Mutations in a minibinder against HEAT repeat-containing protein 1 from Rotaria sp. Silwood2

Target sequence: MRLSEETFRPLFYTIYEWAVYNEPPSATKEEPLWRQIHYQILLKTRSNLSKVRLATLNVLQELSRKLGMNYQSLLPEAIPFMAELMEDPNDEVEKTCHRVIVDMESTLGESLQDYFNN

Starting binder: MDKWNKLISIAVDILLLVKNKEELKQFLDIGMKILDFLEEIDDAEDEESKKKIRKEARKRLNEMAEKVKNKEIREKLEELINVAEEIMESQ

Structure prediction before any mutation:
């Protein structure tokens, strides 16, 4: 699916509203603002709109690619949300989630299967 | 090349660079303004109107980016604006 203004506008406005109404604290070395933003993106994986859920996966993929090994510290928060998307009723979201997990495994150099196997 | 993918990549670069509420708000304000201009172009009736909107967008967006004190963030915002203008030209 092609990413477009209509796919990302709701996600972008969500981050804006969070920043305006919650007055996030300034970043520190241990608590950069993108950690807080990462969690807000994860919350949108539960949006009623499949295009928003798909958009969250694309942003998470880009974030993990740019952070590289540093993304590993965020995985515990992300795993429950991605596990839900692996069984998403929308076929494109489900397939995209599996691809993103494979991409994250490549970036981290390790399997994530232990996190998803109960 | 998909210009939207490039726009998102740059936007994530900026998210990773912002350190405080002021920088985050400046980035988000610019992003929301880009989206507003894209909607104006989509609603425009003819190419002359679209040209006026693109000219105003470049002026306004660059004015907003100039207020950002952090050089690295400002340079990334300029990249973001350039890609946004390419998207506006394709409409």
């Amino acid at each position: 699916m092609r990413l477009s203004e209509e796919t990302f506008r709701p996600l972008f406005y969500t981050i804006y509203e969070w920043a305006v109404y919650n007055e996030p604290p300034s970043a520190t070395k241990e608590e950069p603002l993108w950690r807080q933003i990462h969690y807000q993106i994860l919350l949108k994986t539960r949006s009623n709109l499949s295009k928003v859920r798909l958009a969250t996966l694309n942003v998470l993929q880009e974030l993990s690619r740019k952070l590289g090994m540093n993304y590993q510290s965020l995985l515990p928060e992300a795993i429950p949300f991605m596990a839900e998307l692996m069984e998403d009723p929308n076929d494109e979201v489900e397939k995209t989630c599996h691809r993103v997990i494979v991409d994250m495994e490549s970036t981290l150099g390790e399997s994530l299967q232990d996190y998803f196997n109960n | 090349m998909d210009k939207w993918n490039k726009l998102i990549s740059i936007a994530v670069d900026i998210l990773l660079l912002v350190k405080n509420k002021e920088e985050l708000k400046q980035f988000l304000d610019i992003g929301m303004k880009i989206l507003d201009f894209l909607e104006e172009i989509d609603d425009a009736e003819d190419e002359e109107s679209k040209k006026k909107i693109r000219k105003e967008a470049r002026k306004r967006l660059n004015e907003m980016a100039e207020k950002v004190k952090n050089k690295e963030i400002r340079e990334k915002l300029e990249e973001l604006i350039n890609v946004a203008e390419e998207i506006m030209e394709s409409q």

All structures and binding effects described here were predicted by computation, and none is an experimental finding.

Trial 1. With Leu24Asp/Leu28Glu in place, the binder was predicted to bind far worse than the starting design, which remained the reference. On binder helix 2, Leu24 had packed against target Ala19, Leu33 and Ile37, and Leu28 against target Phe12, Ile15 and Tyr16. The variant could not be placed reliably, probably because burying carboxylates against this nonpolar surface is costly.

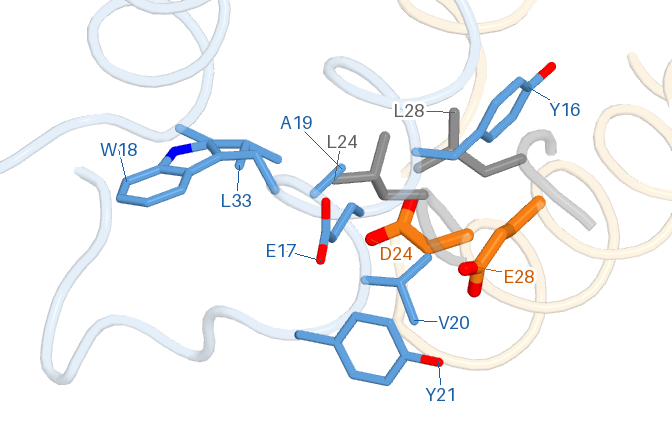
Leu24Asp/Leu28Glu near target Tyr16, Ala19 and Leu33, with old side chains gray, new ones orange and target residues blue. Each close-up shows one of several predicted models, with close polar atoms joined by dashes; the text counts only contacts that most of the models share.

Trial 2. Leu28Ala/Asp29Glu was predicted to enhance affinity and became the reference. Ala28 kept target Ile15 and Tyr16 but lost Phe12, while Glu29 only grazed Tyr16, to which Asp29 had hydrogen-bonded. Binder Asn5 gained a hydrogen bond to target Ser4, and binder Ile8 reached Ser4 and Thr7, while binder Leu35 and Asp36 lost their polar links to target Arg9. The binder may have settled differently, but neither mutation could be credited alone.

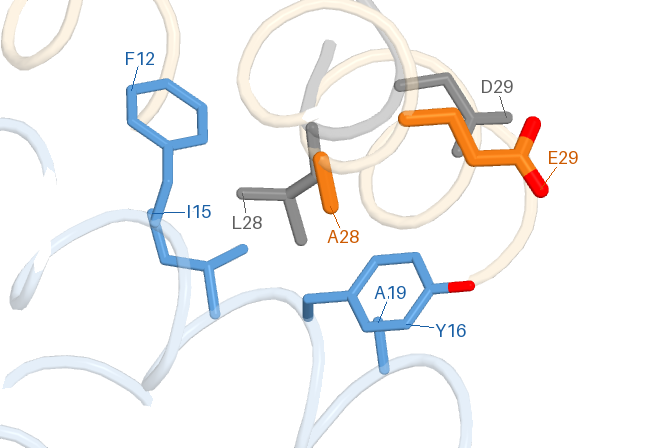
Leu28Ala/Asp29Glu with target Phe12, Ile15, Tyr16 and Ala19.

Trial 3. Judged against the reference, Lys21Arg made essentially no change to predicted binding and was not kept. This helix 2 residue traded a salt bridge with target Glu23 for a hydrogen bond to the Ala19 backbone and packing against Glu23 and Pro24, apparently an even exchange.

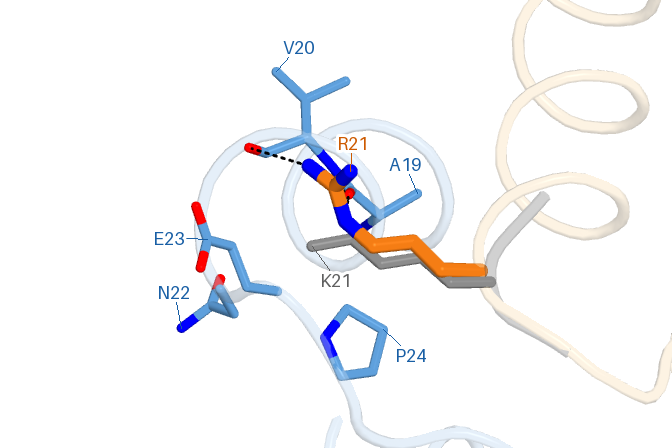
Lys21Arg with target Ala19, Glu23 and Pro24.

Trial 4. For the Val12Thr/Leu15Ala variant, predicted binding deteriorated, and the reference stood. On binder helix 1, Thr12 retained valine's contacts with target Glu62, Leu63 and Lys66. Leu15 had packed against target Ile15 and Ile37, whereas Ala15 merely brushed Trp34 and Ile37, and the hydrogen bond from binder Asn5 to target Ser4 disappeared. Lost hydrophobic packing was a plausible cause, though this pair alone could not establish it.

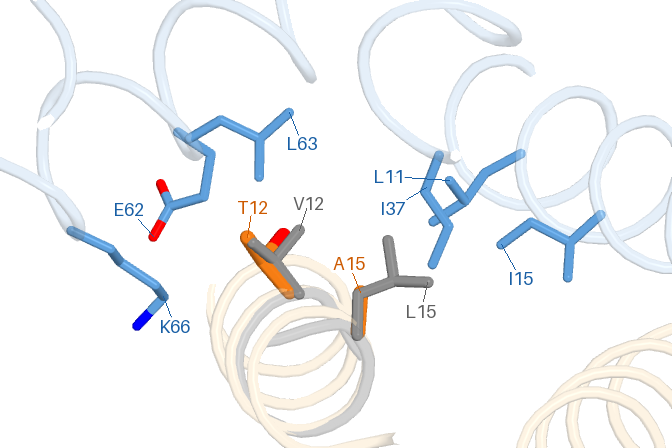
Val12Thr/Leu15Ala with target Ile15, Ile37, Glu62, Leu63 and Lys66.

Trial 5. For predicted binding, Val12Tyr was strongly detrimental and was discarded. No dependable model of the complex emerged. The space that valine occupied against target Glu62, Leu63 and Lys66 was probably too small for an aromatic ring.

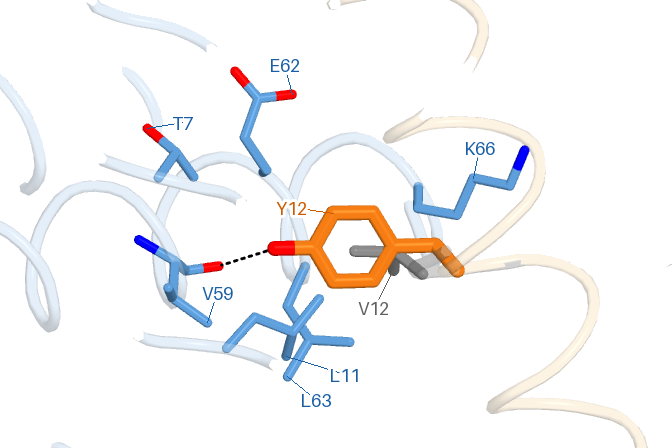
Val12Tyr with target Val59, Glu62, Leu63 and Lys66.

Trial 6. With Leu15Trp/Asn20Ile in place, the binder was expected to bind far worse, so neither mutation was kept. Binder Leu15 had rested on target Ile15 and Ile37, while loop residue Asn20 only skimmed target Leu33. The variant's placement was uncertain. Crowding by the indole seemed the likelier cause, although the two changes were not separated.

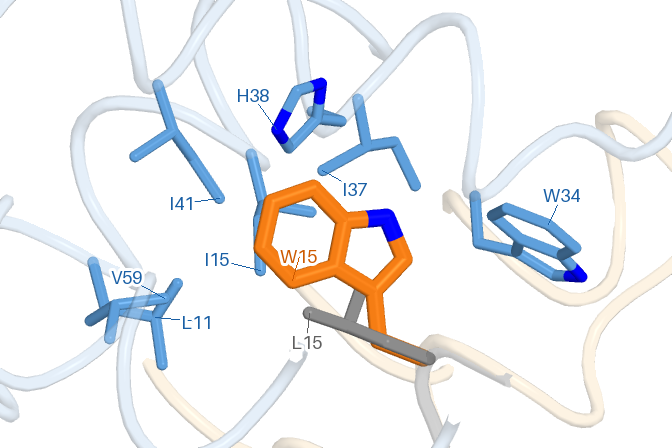
Leu15Trp, overlaid on the reference pose, with target Ile15, Trp34 and Ile37.

Trial 7. Val12Ala was predicted to lower affinity sharply and was dropped. Alanine retained target Lys66 but lost Glu62 and Leu63, and binder Asn5 and Ile8 lost their contacts with target Ser4 and Thr7. A lone methyl group apparently underfilled the site and loosened the start of helix 1.

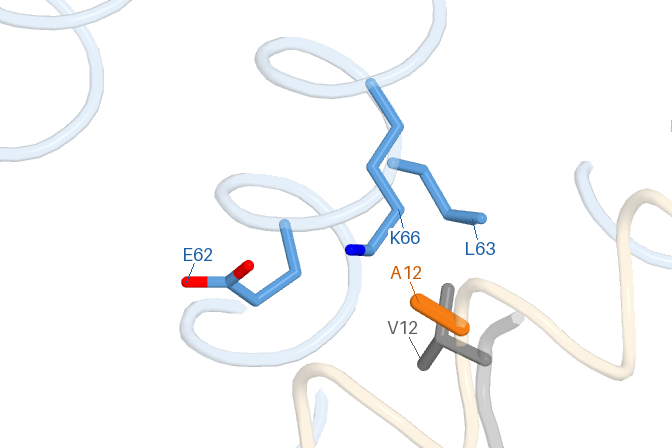
Val12Ala with target Glu62, Leu63 and Lys66.

Trial 8. Relative to the reference, Val18Leu/Asn20Thr improved predicted binding and was carried forward. Both binder loop positions still touched target Leu33 only lightly, with Leu18 now also grazing Ile37, and binder Lys21 gained packing against target Pro25. The loop may have fitted more closely, but these small changes did not clearly explain the gain or assign it to either mutation.

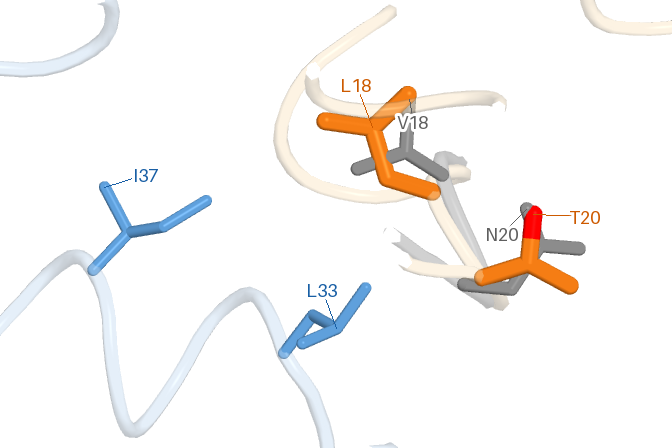
Val18Leu/Asn20Thr with target Leu33 and Ile37.

Trial 9. For the Leu16Met variant, predicted binding fell steeply, and leucine was retained. Methionine at this helix 1 position still met target Leu63, Lys66 and Leu67 but no longer packed against Trp34. Leucine's branched tip probably spanned these residues in a way that a flexible, unbranched chain could not.

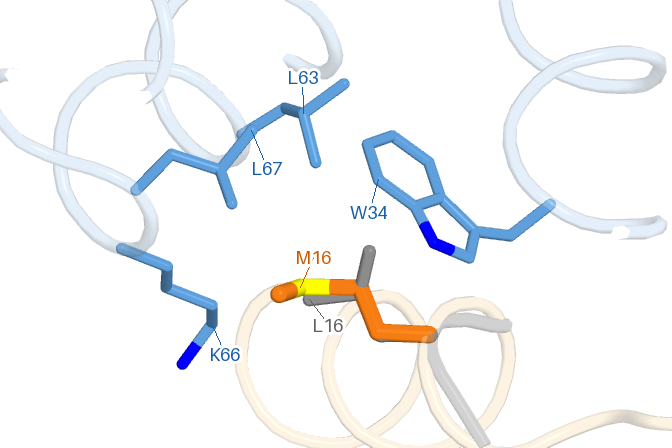
Leu16Met with target Trp34, Leu63, Lys66 and Leu67.

Trial 10. Ile8Val/Leu15Tyr was highly detrimental to modelled binding and was set aside. Binder Ile8 had packed against target Ser4, Thr7 and Phe8, and Leu15 against target Ile15 and Ile37, but the variant found no convincing placement. As in trial 6, an aromatic ring at position 15 may have been too bulky, though the shorter Val8 could have contributed.

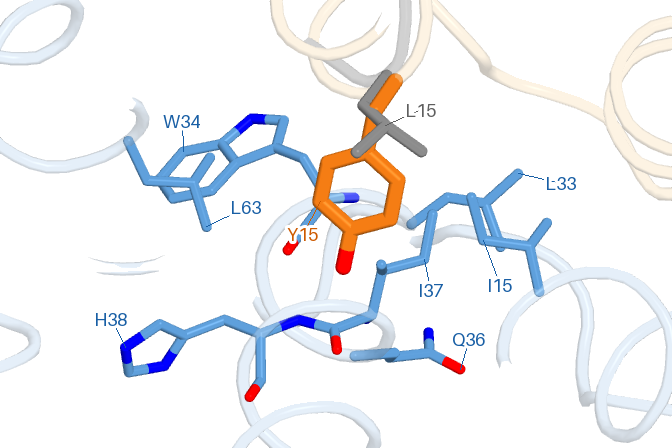
Leu15Tyr, overlaid on the reference pose, with target Ile15, Trp34 and Ile37.

Trial 11. With only Val12Thr in place, the binder was predicted to bind about as well as the reference, which stayed unchanged. Threonine, branched like valine and similar in size, preserved the packing on target Glu62, Leu63 and Lys66. Shape therefore seemed to matter more here than strict hydrophobicity. This also pointed to Leu15Ala as the liability in trial 4, although the reference had since changed.

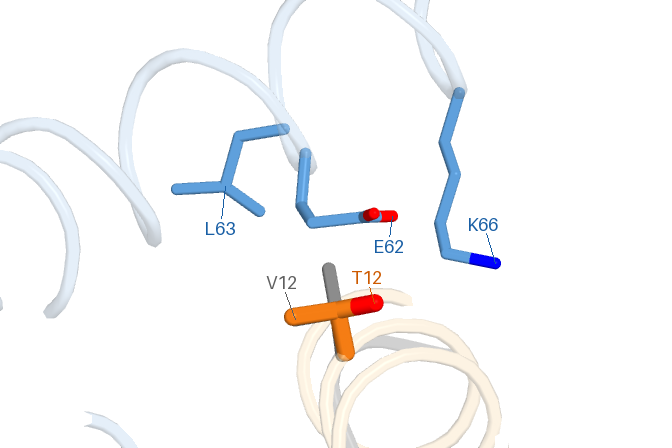
Val12Thr with target Glu62, Leu63 and Lys66.

Trial 12. Glu39Gln was predicted to enhance affinity and became the reference. Glu39, on binder helix 2, had formed a salt bridge with target Arg9 in the starting design but by now made no stable target contact. Neutral Gln39 only brushed Arg9. Removing the charge thus sacrificed no steady interaction, but the contacts did not account for the improvement.

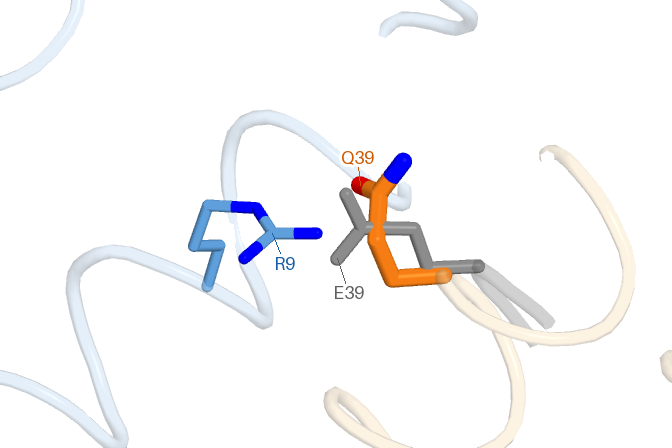
Glu39Gln with target Arg9.

Trial 13. Judged against the reference, Leu7Phe diminished predicted binding and was not adopted. This helix 1 side chain switched from target Phe8 to Phe12, while binder Ala11 lost Phe12. Binder Trp4 exchanged target Glu5 for Leu3, binder Ile8 exchanged Thr7 for Glu62, and binder Lys21 gained a hydrogen bond to the target Ala19 backbone. The larger ring probably shifted the helix into a poorer fit.

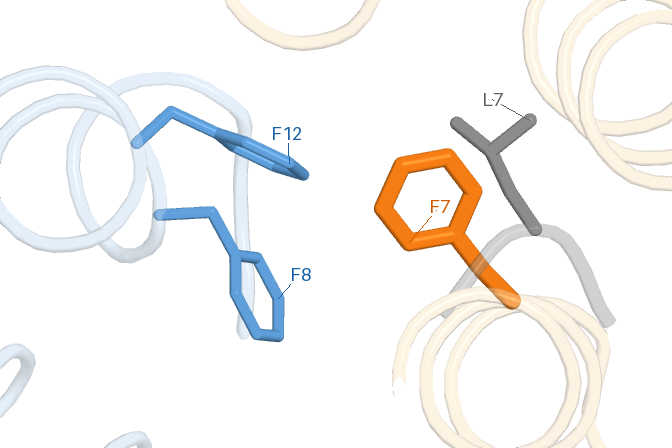
Leu7Phe with target Phe8 and Phe12.

Trial 14. For the Ala11Met/Glu78Tyr variant, predicted binding deteriorated greatly, and the reference stood. Met11 added target Phe8 to alanine's contact with Phe12. Despite some other gains, binder Leu7 lost Phe8, Ile8 lost Thr7, and Ser9 lost its backbone hydrogen bond to target Lys66. Methionine may have wedged helix 1 out of place. Position 78, on binder helix 4, made no lasting target contact in either form, though an indirect effect remained possible.

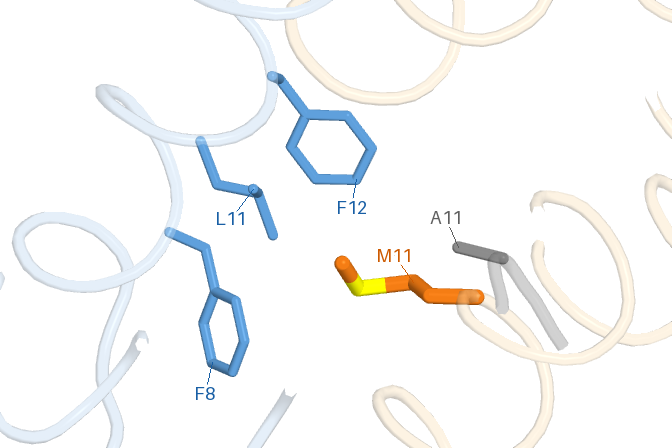
Ala11Met with target Phe8, Leu11 and Phe12.

Trial 15. For predicted binding, Ile8Val alone was detrimental, so isoleucine stayed. Valine kept target Thr7 and Phe8 and added Leu3, so the contacts offered no clear explanation. With one carbon fewer, it may have packed less snugly. The decline was smaller than in trial 10, consistent with an additional penalty from Tyr15 there.

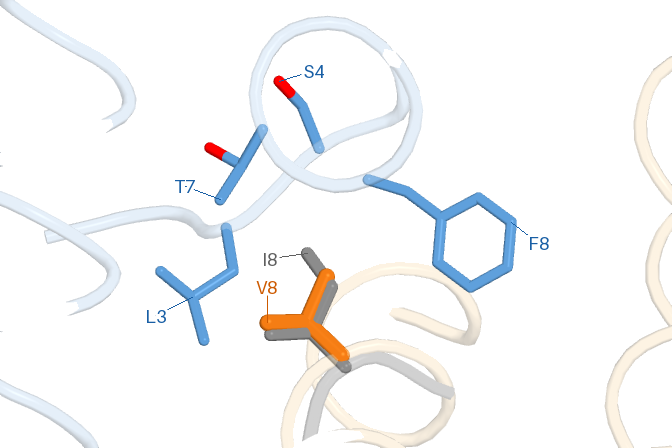
Ile8Val with target Leu3, Thr7 and Phe8.

Trial 16. With Val12Arg/Lys19Tyr in place, the binder was predicted to bind far worse, and the pair was rejected. No reliable complex was obtained. Loop residue Lys19 had only grazed target Ala27 and Leu33, whereas Val12 had packed against target Glu62, Leu63 and Lys66. A long, charged arginine in that size-sensitive site was the likelier cause, though it was not tested alone.

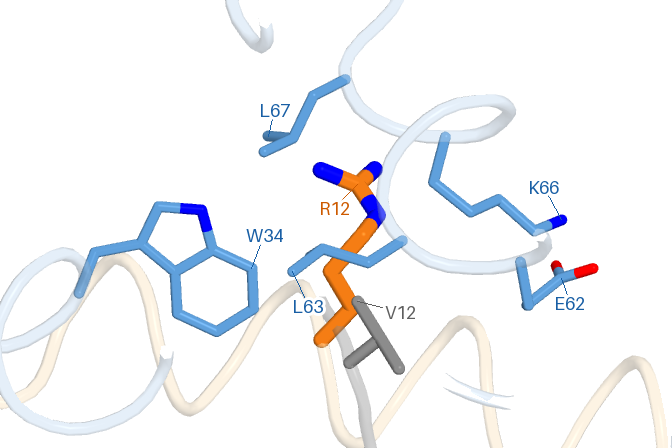
Val12Arg with target Glu62, Leu63, Lys66 and Leu67.

The best design was the reference from trial 12, carrying Val18Leu/Asn20Thr/Leu28Ala/Asp29Glu/Glu39Gln. It had a confidently modelled interface and was predicted to bind far better than the starting design.

Final binder: MDKWNKLISIAVDILLLLKTKEELKQFAEIGMKILDFLQEIDDAEDEESKKKIRKEARKRLNEMAEKVKNKEIREKLEELINVAEEIMESQ

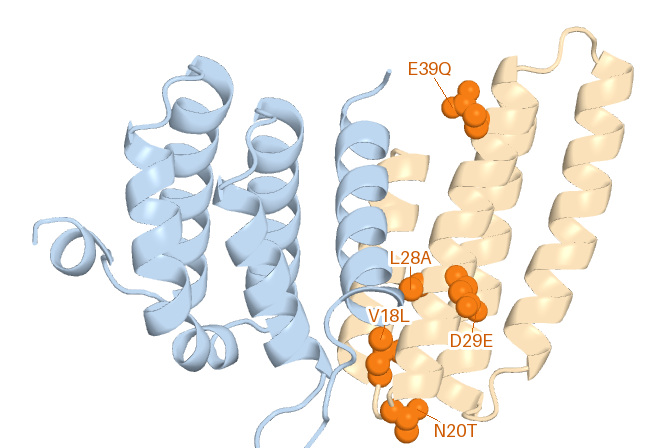
The final complex, with the target pale blue, the binder pale orange and side chains that differ from the start as orange spheres.

Overall, the predictions favored closely sized, mostly nonpolar side chains on two binder helices. On helix 1, they favored Leu7 and Ile8 against target Phe8, a small Ala11 against Phe12, valine or threonine at 12 against Glu62, Leu63 and Lys66, Leu15 against Ile37, and Leu16 against Trp34 and Leu67. Binder Ser9 and Asp13, never varied, supplied hydrogen bonds and a salt bridge to target Lys66.

On helix 2, binder Leu24 lay against target Trp18 and Ala19, Ala28 against Ile15 and Tyr16, and the untested Phe27 and Met32 against Phe12. The predicted gains came from Ala28 with Glu29, the Leu18/Thr20 loop and a neutral Gln39, while position 21 accepted lysine or arginine. The predictions disfavored trimming positions 8, 12 or 15, an aromatic ring at 7 or 12, methionine at 16, and paired acidic residues at 24 and 28. Bulkier residues at 11 and 15 and arginine at 12 also looked unfavorable, though each was tried only alongside another mutation.